# Shaping a minibinder for a response regulator domain

A phenylalanine juts from a helix on our target, with an arginine one turn along and a glutamate one turn back. The target is a response regulatory domain-containing protein from Cytophagales, and a 70-residue helical minibinder is modelled against that helix and the nearby loops.

Target sequence: MRKLKGVLLIDDNETSNFLNHRLLNRMEITENIRVFSNGQYALDYLHKLNREDYDQADPTYFKPDLILLDVNMPMLDGFEFLEIYHQELSHDLKQGTVVAMLSTSSHPQDTIRAAAFAAPYIVKPLTADKVNQLLTEKFAIS

Starting binder: MSKSTRQEMFNVARKYLEFRAIKNGEYVEALVRFQAGVVRDMTDKEILSLYLLIQRQIYQDPELRAHMAQ

A model of the two together, with the target as the first chain:
Amino acid sequence: MRKLKGVLLIDDNETSNFLNHRLLNRMEITENIRVFSNGQYALDYLHKLNREDYDQADPTYFKPDLILLDVNMPMLDGFEFLEIYHQELSHDLKQGTVVAMLSTSSHPQDTIRAAAFAAPYIVKPLTADKVNQLLTEKFAIS
Amino acid sequence: MSKSTRQEMFNVARKYLEFRAIKNGEYVEALVRFQAGVVRDMTDKEILSLYLLIQRQIYQDPELRAHMAQ
Repeated sequence: MRKLKGVLLIDDNETSNFLNHRLLNRMEITENIRVFSNGQYALDYLHKLNREDYDQADPTYFKPDLILLDVNMPMLDGFEFLEIYHQELSHDLKQGTVVAMLSTSSHPQDTIRAAAFAAPYIVKPLTADKVNQLLTEKFAIS
Repeated sequence: MSKSTRQEMFNVARKYLEFRAIKNGEYVEALVRFQAGVVRDMTDKEILSLYLLIQRQIYQDPELRAHMAQ
């Protein structure tokens, strides 16, 4: 089974990040995980990747294959993040990266809005089955 | 850690997960049962780390604090 090269976890809830990080590690589906408790910090990180403005030897900088993005965050919510991500980051950086949204409920307005960004929409909690479904559908990994 | 200390941390985690499920509005018993199974399988280091994260949230969130006191 091929591993993803990297996953970003973006959620302001520390417990959610803890549980999701543990899940991904136990599933052994990715080589690297970077966690952000703030959408702006994650965007700053992606802008550094986009500009190549980082120490190339720093192992915490990698191009993600998957971004797991919480919808409800203070200051910069998941949809605001998506808008900036698509507007400001280069095609080359975004090529091959899936941004999947995590939400506590399946409100029709939010699922329609996520679909407009071609972003998978996953109702919390994130589970092994939901991750495997995402990998199969978006990465042809079974 | 002692079995009684680990059980106490599990009970705190389960009650916290109940709070999160109530806020989501559906399948409270089934969701909590699933996530409690995840916590039950954690190592002592993991459940302690989770416990400390929950305690920090309790300090910061009056609604969560009120739920935990029930």

Every structure and outcome here is computed from a predicted interface, not measured. Each round alters the working design, meaning the best binder so far, and is judged against it.

## Round 1: E46I

The predicted binding call for E46I is a large loss. E46, on the binder's third helix, rests against target R22 and forms a salt bridge with it. Isoleucine has no charge to pair with the arginine, which may be why the variant has no reliable docked position. We keep the starting design.

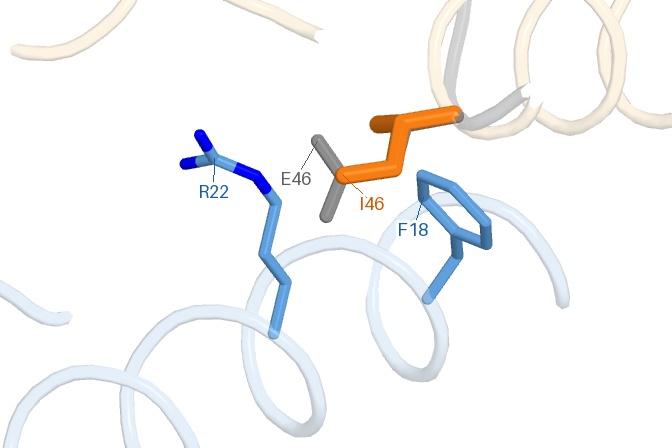
E46I laid onto the earlier pose, with the old side chain gray, the new one orange, and target F18 and R22 blue. In every panel, a dashed line is a polar contact in that particular model; only those that persist from model to model count as bonds in the text.

## Round 2: L53I

The expected effect of L53I on affinity is beneficial. Leucine and isoleucine both reach from helix 3 to target E14 and F18, so the contacts alone don't explain the gain. Isoleucine branches closer to the backbone and may simply fit this surface better. L53I enters the working design.

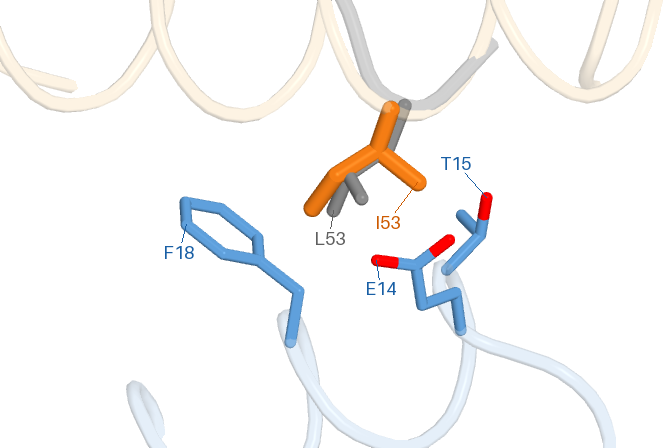
L53I beside target E14, T15 and F18.

## Round 3: E46M

In the working design, E46M looks strongly unfavorable to predicted binding. Methionine is flexible and could in principle lie along target R22 as glutamate does, but it cannot form the salt bridge. No convincing complex emerges, suggesting that reach alone is not enough. E46 stays.

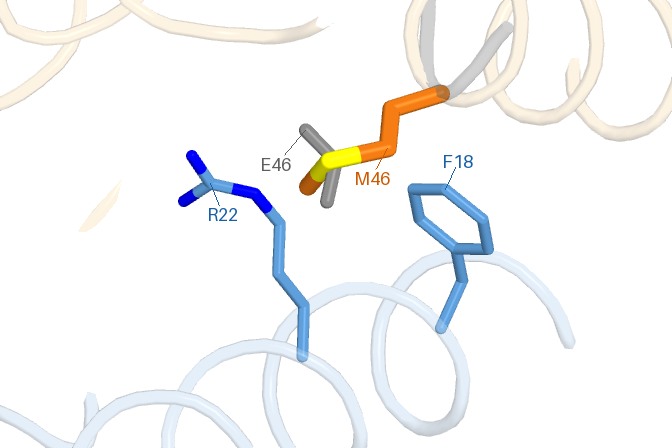
E46M overlaid on the earlier pose, with target F18 and R22.

## Round 4: R14M + E26M

The computed verdict on R14M + E26M is a gain in binding. Binder position 14, on helix 1, makes no lasting target contact before or after. In the loop that follows, E26 also had none, but M26 settles against target T104 and K124. Elsewhere, binder D41 picks up a backbone hydrogen bond to target R22.

Methionine plausibly suits the threonine's methyl group and the lysine's hydrocarbon stem, but the changes arrive together, so neither can take the credit. Both carry forward.

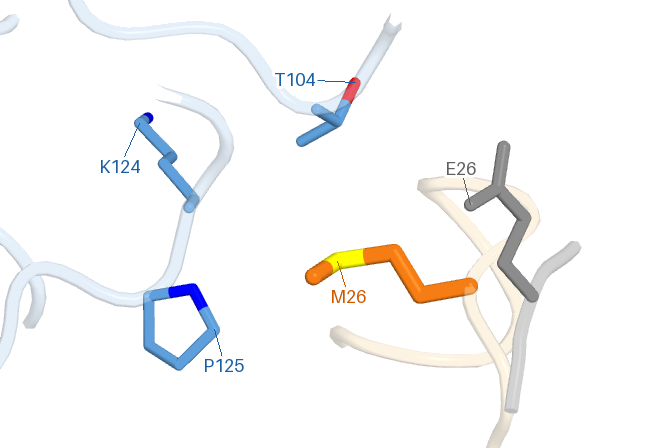
E26M with target T104, K124 and P125.

## Round 5: E46L

The modelled effect of E46L on affinity is severely detrimental. The pairing with target R22 is gone, and the binder cannot be placed with confidence. Leucine is comfortable in helices, so the missing charge is a likelier cause than a disturbed helix 3. The change is dropped.

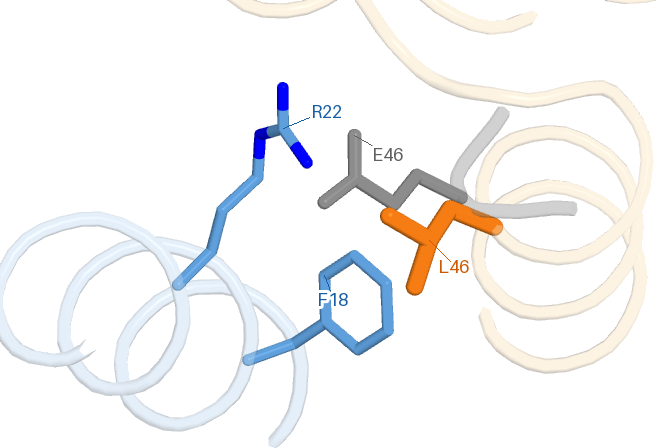
E46L near target F18 and R22.

## Round 6: L50S

L50S appears highly unfavorable to predicted binding. L50, on binder helix 3, presses against the ring of target F18, whereas the serine variant finds no dependable way to dock. A small polar side chain probably leaves that ring poorly covered. L50 stays.

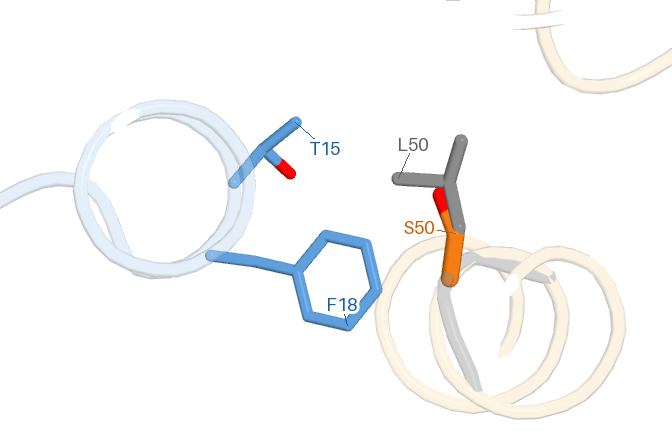
L50S placed on the earlier pose, with target T15 and F18.

## Round 7: I53S

The binding prediction for I53S is a large loss. Binder I53 lies against target E14 and F18, and with serine there the whole arrangement becomes uncertain. As at position 50, the likely cost is lost nonpolar surface beside the aromatic ring. We keep isoleucine.

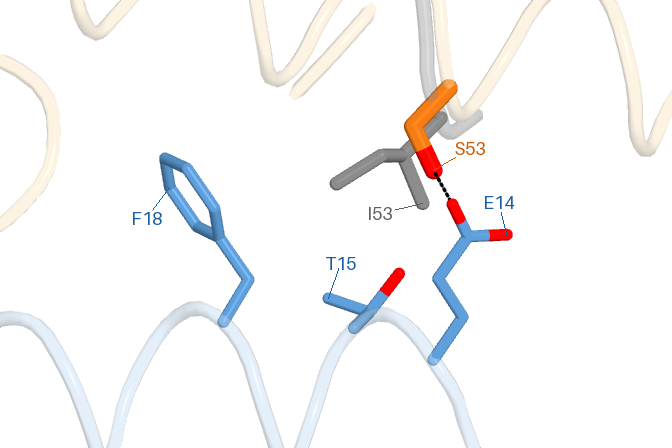
I53S alongside target E14, T15 and F18.

## Round 8: I53N

For I53N, the expected effect on affinity is sharply detrimental. Asparagine is closer in size to isoleucine than serine is, yet it too yields no trustworthy complex. The spot beside target E14 and F18 seems to need hydrocarbon as well as bulk. The working design is unchanged.

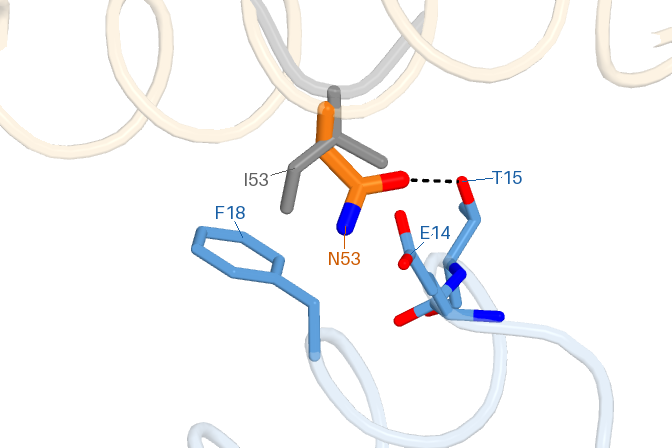
I53N with target E14, T15 and F18.

## Round 9: E46Y

Placed in the working design, E46Y is predicted to be very unfavorable to binding. An aromatic ring can stack against arginine, but here the binder's position is left unresolved. Tyrosine apparently cannot stand in for glutamate's salt bridge to target R22, so E46 remains.

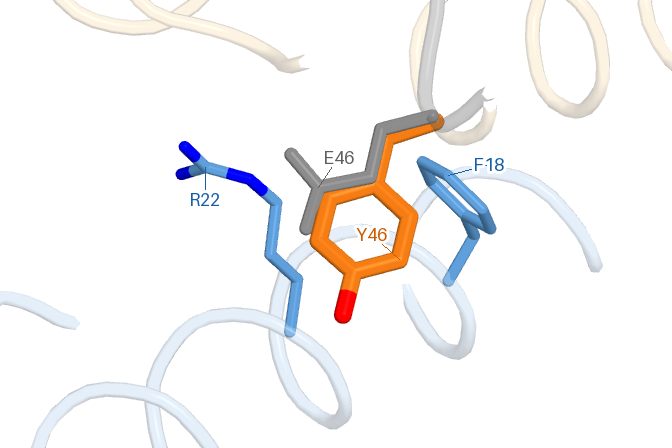
E46Y superimposed on the earlier pose, beside target F18 and R22.

## Round 10: F34M + E46R

The computed binding call for F34M + E46R is a large loss. The binder adopts a different pose. On helix 2, F34 had covered target P125 and T127, while M34 has no stable partner. R46 now leans on target L43 and forms salt bridges with target D44 and E88.

Repulsion between binder R46 and target R22 could drive the move, though the two changes cannot be separated. New salt bridges evidently need not mean a better interface, and neither change is kept.

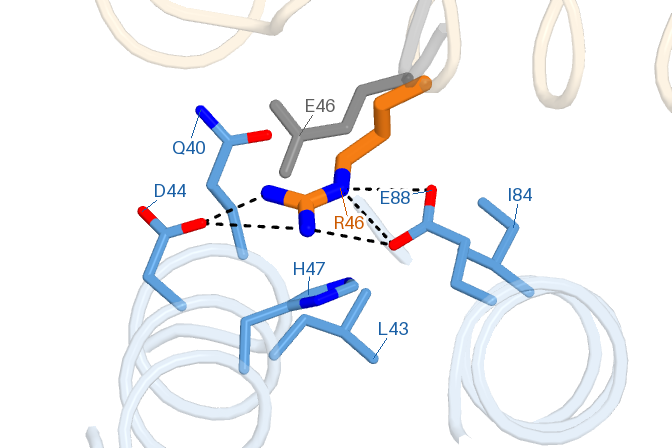
E46R with the old binder laid onto the new pose, showing target Q40, L43, D44, H47, I84 and E88.

## Round 11: L17F

The predicted effect of L17F on affinity is beneficial. On binder helix 1, L17 only grazes target L19, while F17 sits against both T15 and L19. Binder I53 also gains contact with target T15. The larger ring seems to fill space that leucine left open, and it joins the working design.

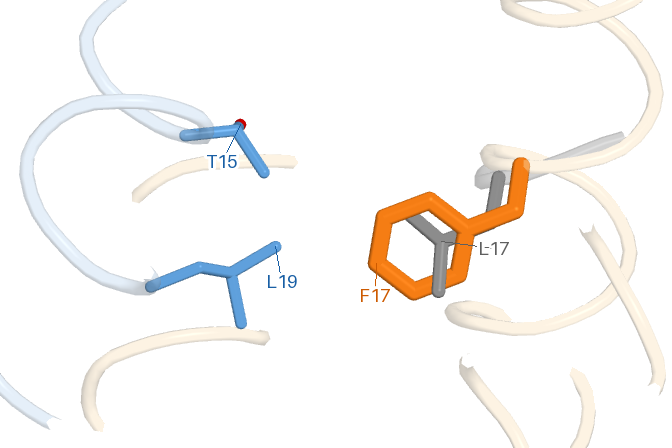
L17F next to target T15 and L19.

## Round 12: D41N

D41N seems inconsequential for modelled binding. This helix 2 residue loses its salt bridge with target R26 but keeps its backbone hydrogen bond to target R22, which needs no side-chain charge. The R26 pairing apparently adds little. With nothing gained, D41 stays.

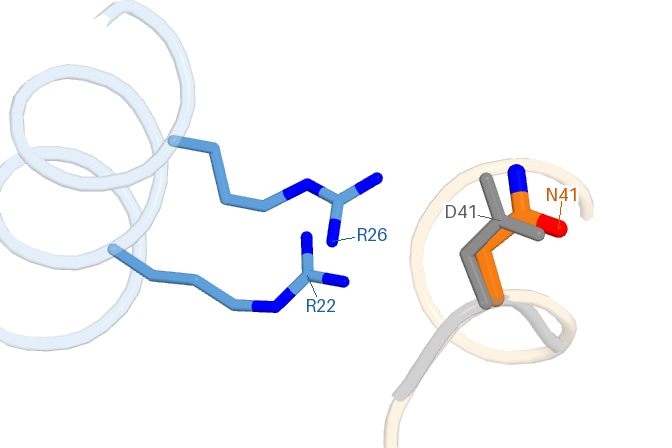
D41N with target R22 and R26.

## Round 13: R20K

The binding prediction for R20K is essentially no change. R20, on binder helix 1, lies against target N13, and the shorter lysine only brushes it. Either the retained positive charge is enough or the contact matters little. We keep R20.

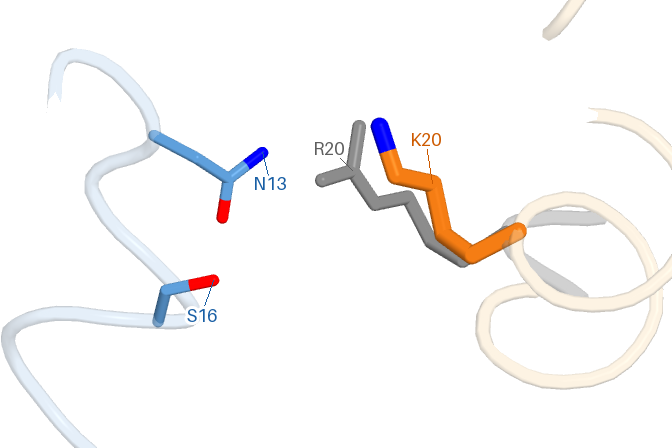
R20K near target N13 and S16.

## Round 14: R56P

No real effect on affinity is expected from R56P. Helix 3 gives up its salt bridge to target E14, while binder M26 regains a contact with target K124 that comes and goes between models. Proline usually strains a helix, and the contacts don't explain why it is tolerated here. R56 is retained.

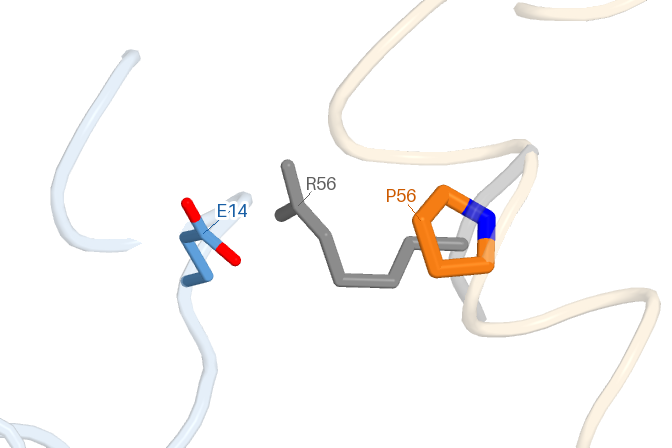
R56P beside target E14.

## Round 15: F17H

In the working design, F17H looks neutral for predicted binding. Histidine only skims target T15 and L19, and binder M42 loses contact with target F18. Those thinner contacts don't account for the level result, though perhaps a flat ring of either kind suits this position. F17 stays.

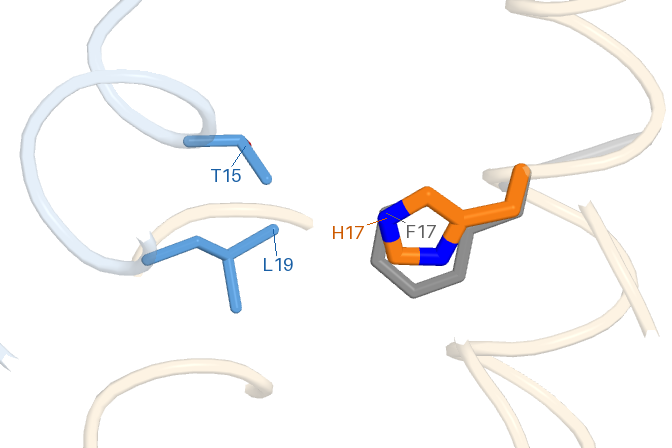
F17H with target T15 and L19.

## Round 16: R20Q + Y59E

The computed call for R20Q + Y59E is no appreciable change in binding. Q20 hardly reaches target N13, where arginine had rested, and position 59 on helix 3 has no consistent target contact in either form. Unless the changes offset each other, binder position 20 seems not to need a positive charge. Neither is carried forward.

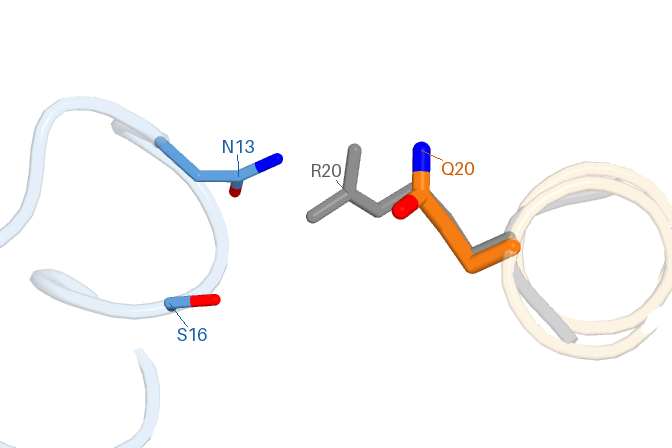
R20Q beside target N13 and S16.

## The best design

The best design carries R14M + L17F + E26M + L53I and is predicted to bind far better than the start, with a confidently modelled interface.

Final sequence: MSKSTRQEMFNVAMKYFEFRAIKNGMYVEALVRFQAGVVRDMTDKEILSLYLIIQRQIYQDPELRAHMAQ

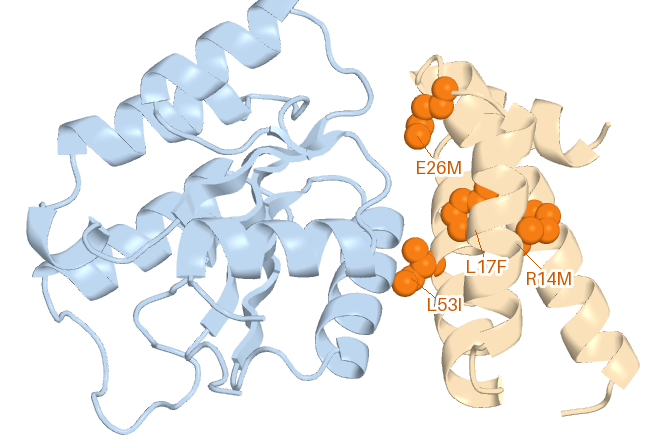
The final complex, with the target pale blue, the binder pale orange, and side chains that differ from the start as orange spheres.

## What this target wants

The predictions favor a binder anchored by helix 3, with glutamate at position 46 facing target R22 and branched nonpolar side chains around target F18. That means leucine at 50 and, at 53, isoleucine in preference to leucine. Binder M42 and S49 also border F18, and Y16 and Q57 hydrogen bond to target T15, though these positions were never varied.

Beyond that core, the models prefer phenylalanine to leucine at binder position 17, against target T15 and L19, with histidine doing about as well as phenylalanine. They also favor methionines at 14 and 26, tested only as a pair, with M26 reaching target T104. Binder L31 and F34 give nonpolar cover to the target loop around P125, although their individual worth is untested. The charged side chains at binder positions 20, 41 and 56 look replaceable.

The predictions argue against trading binder E46 for a hydrophobic or aromatic residue, and probably for a positive one. They weigh just as heavily against small polar side chains at 50 or 53, where target F18 appears to need a nonpolar partner.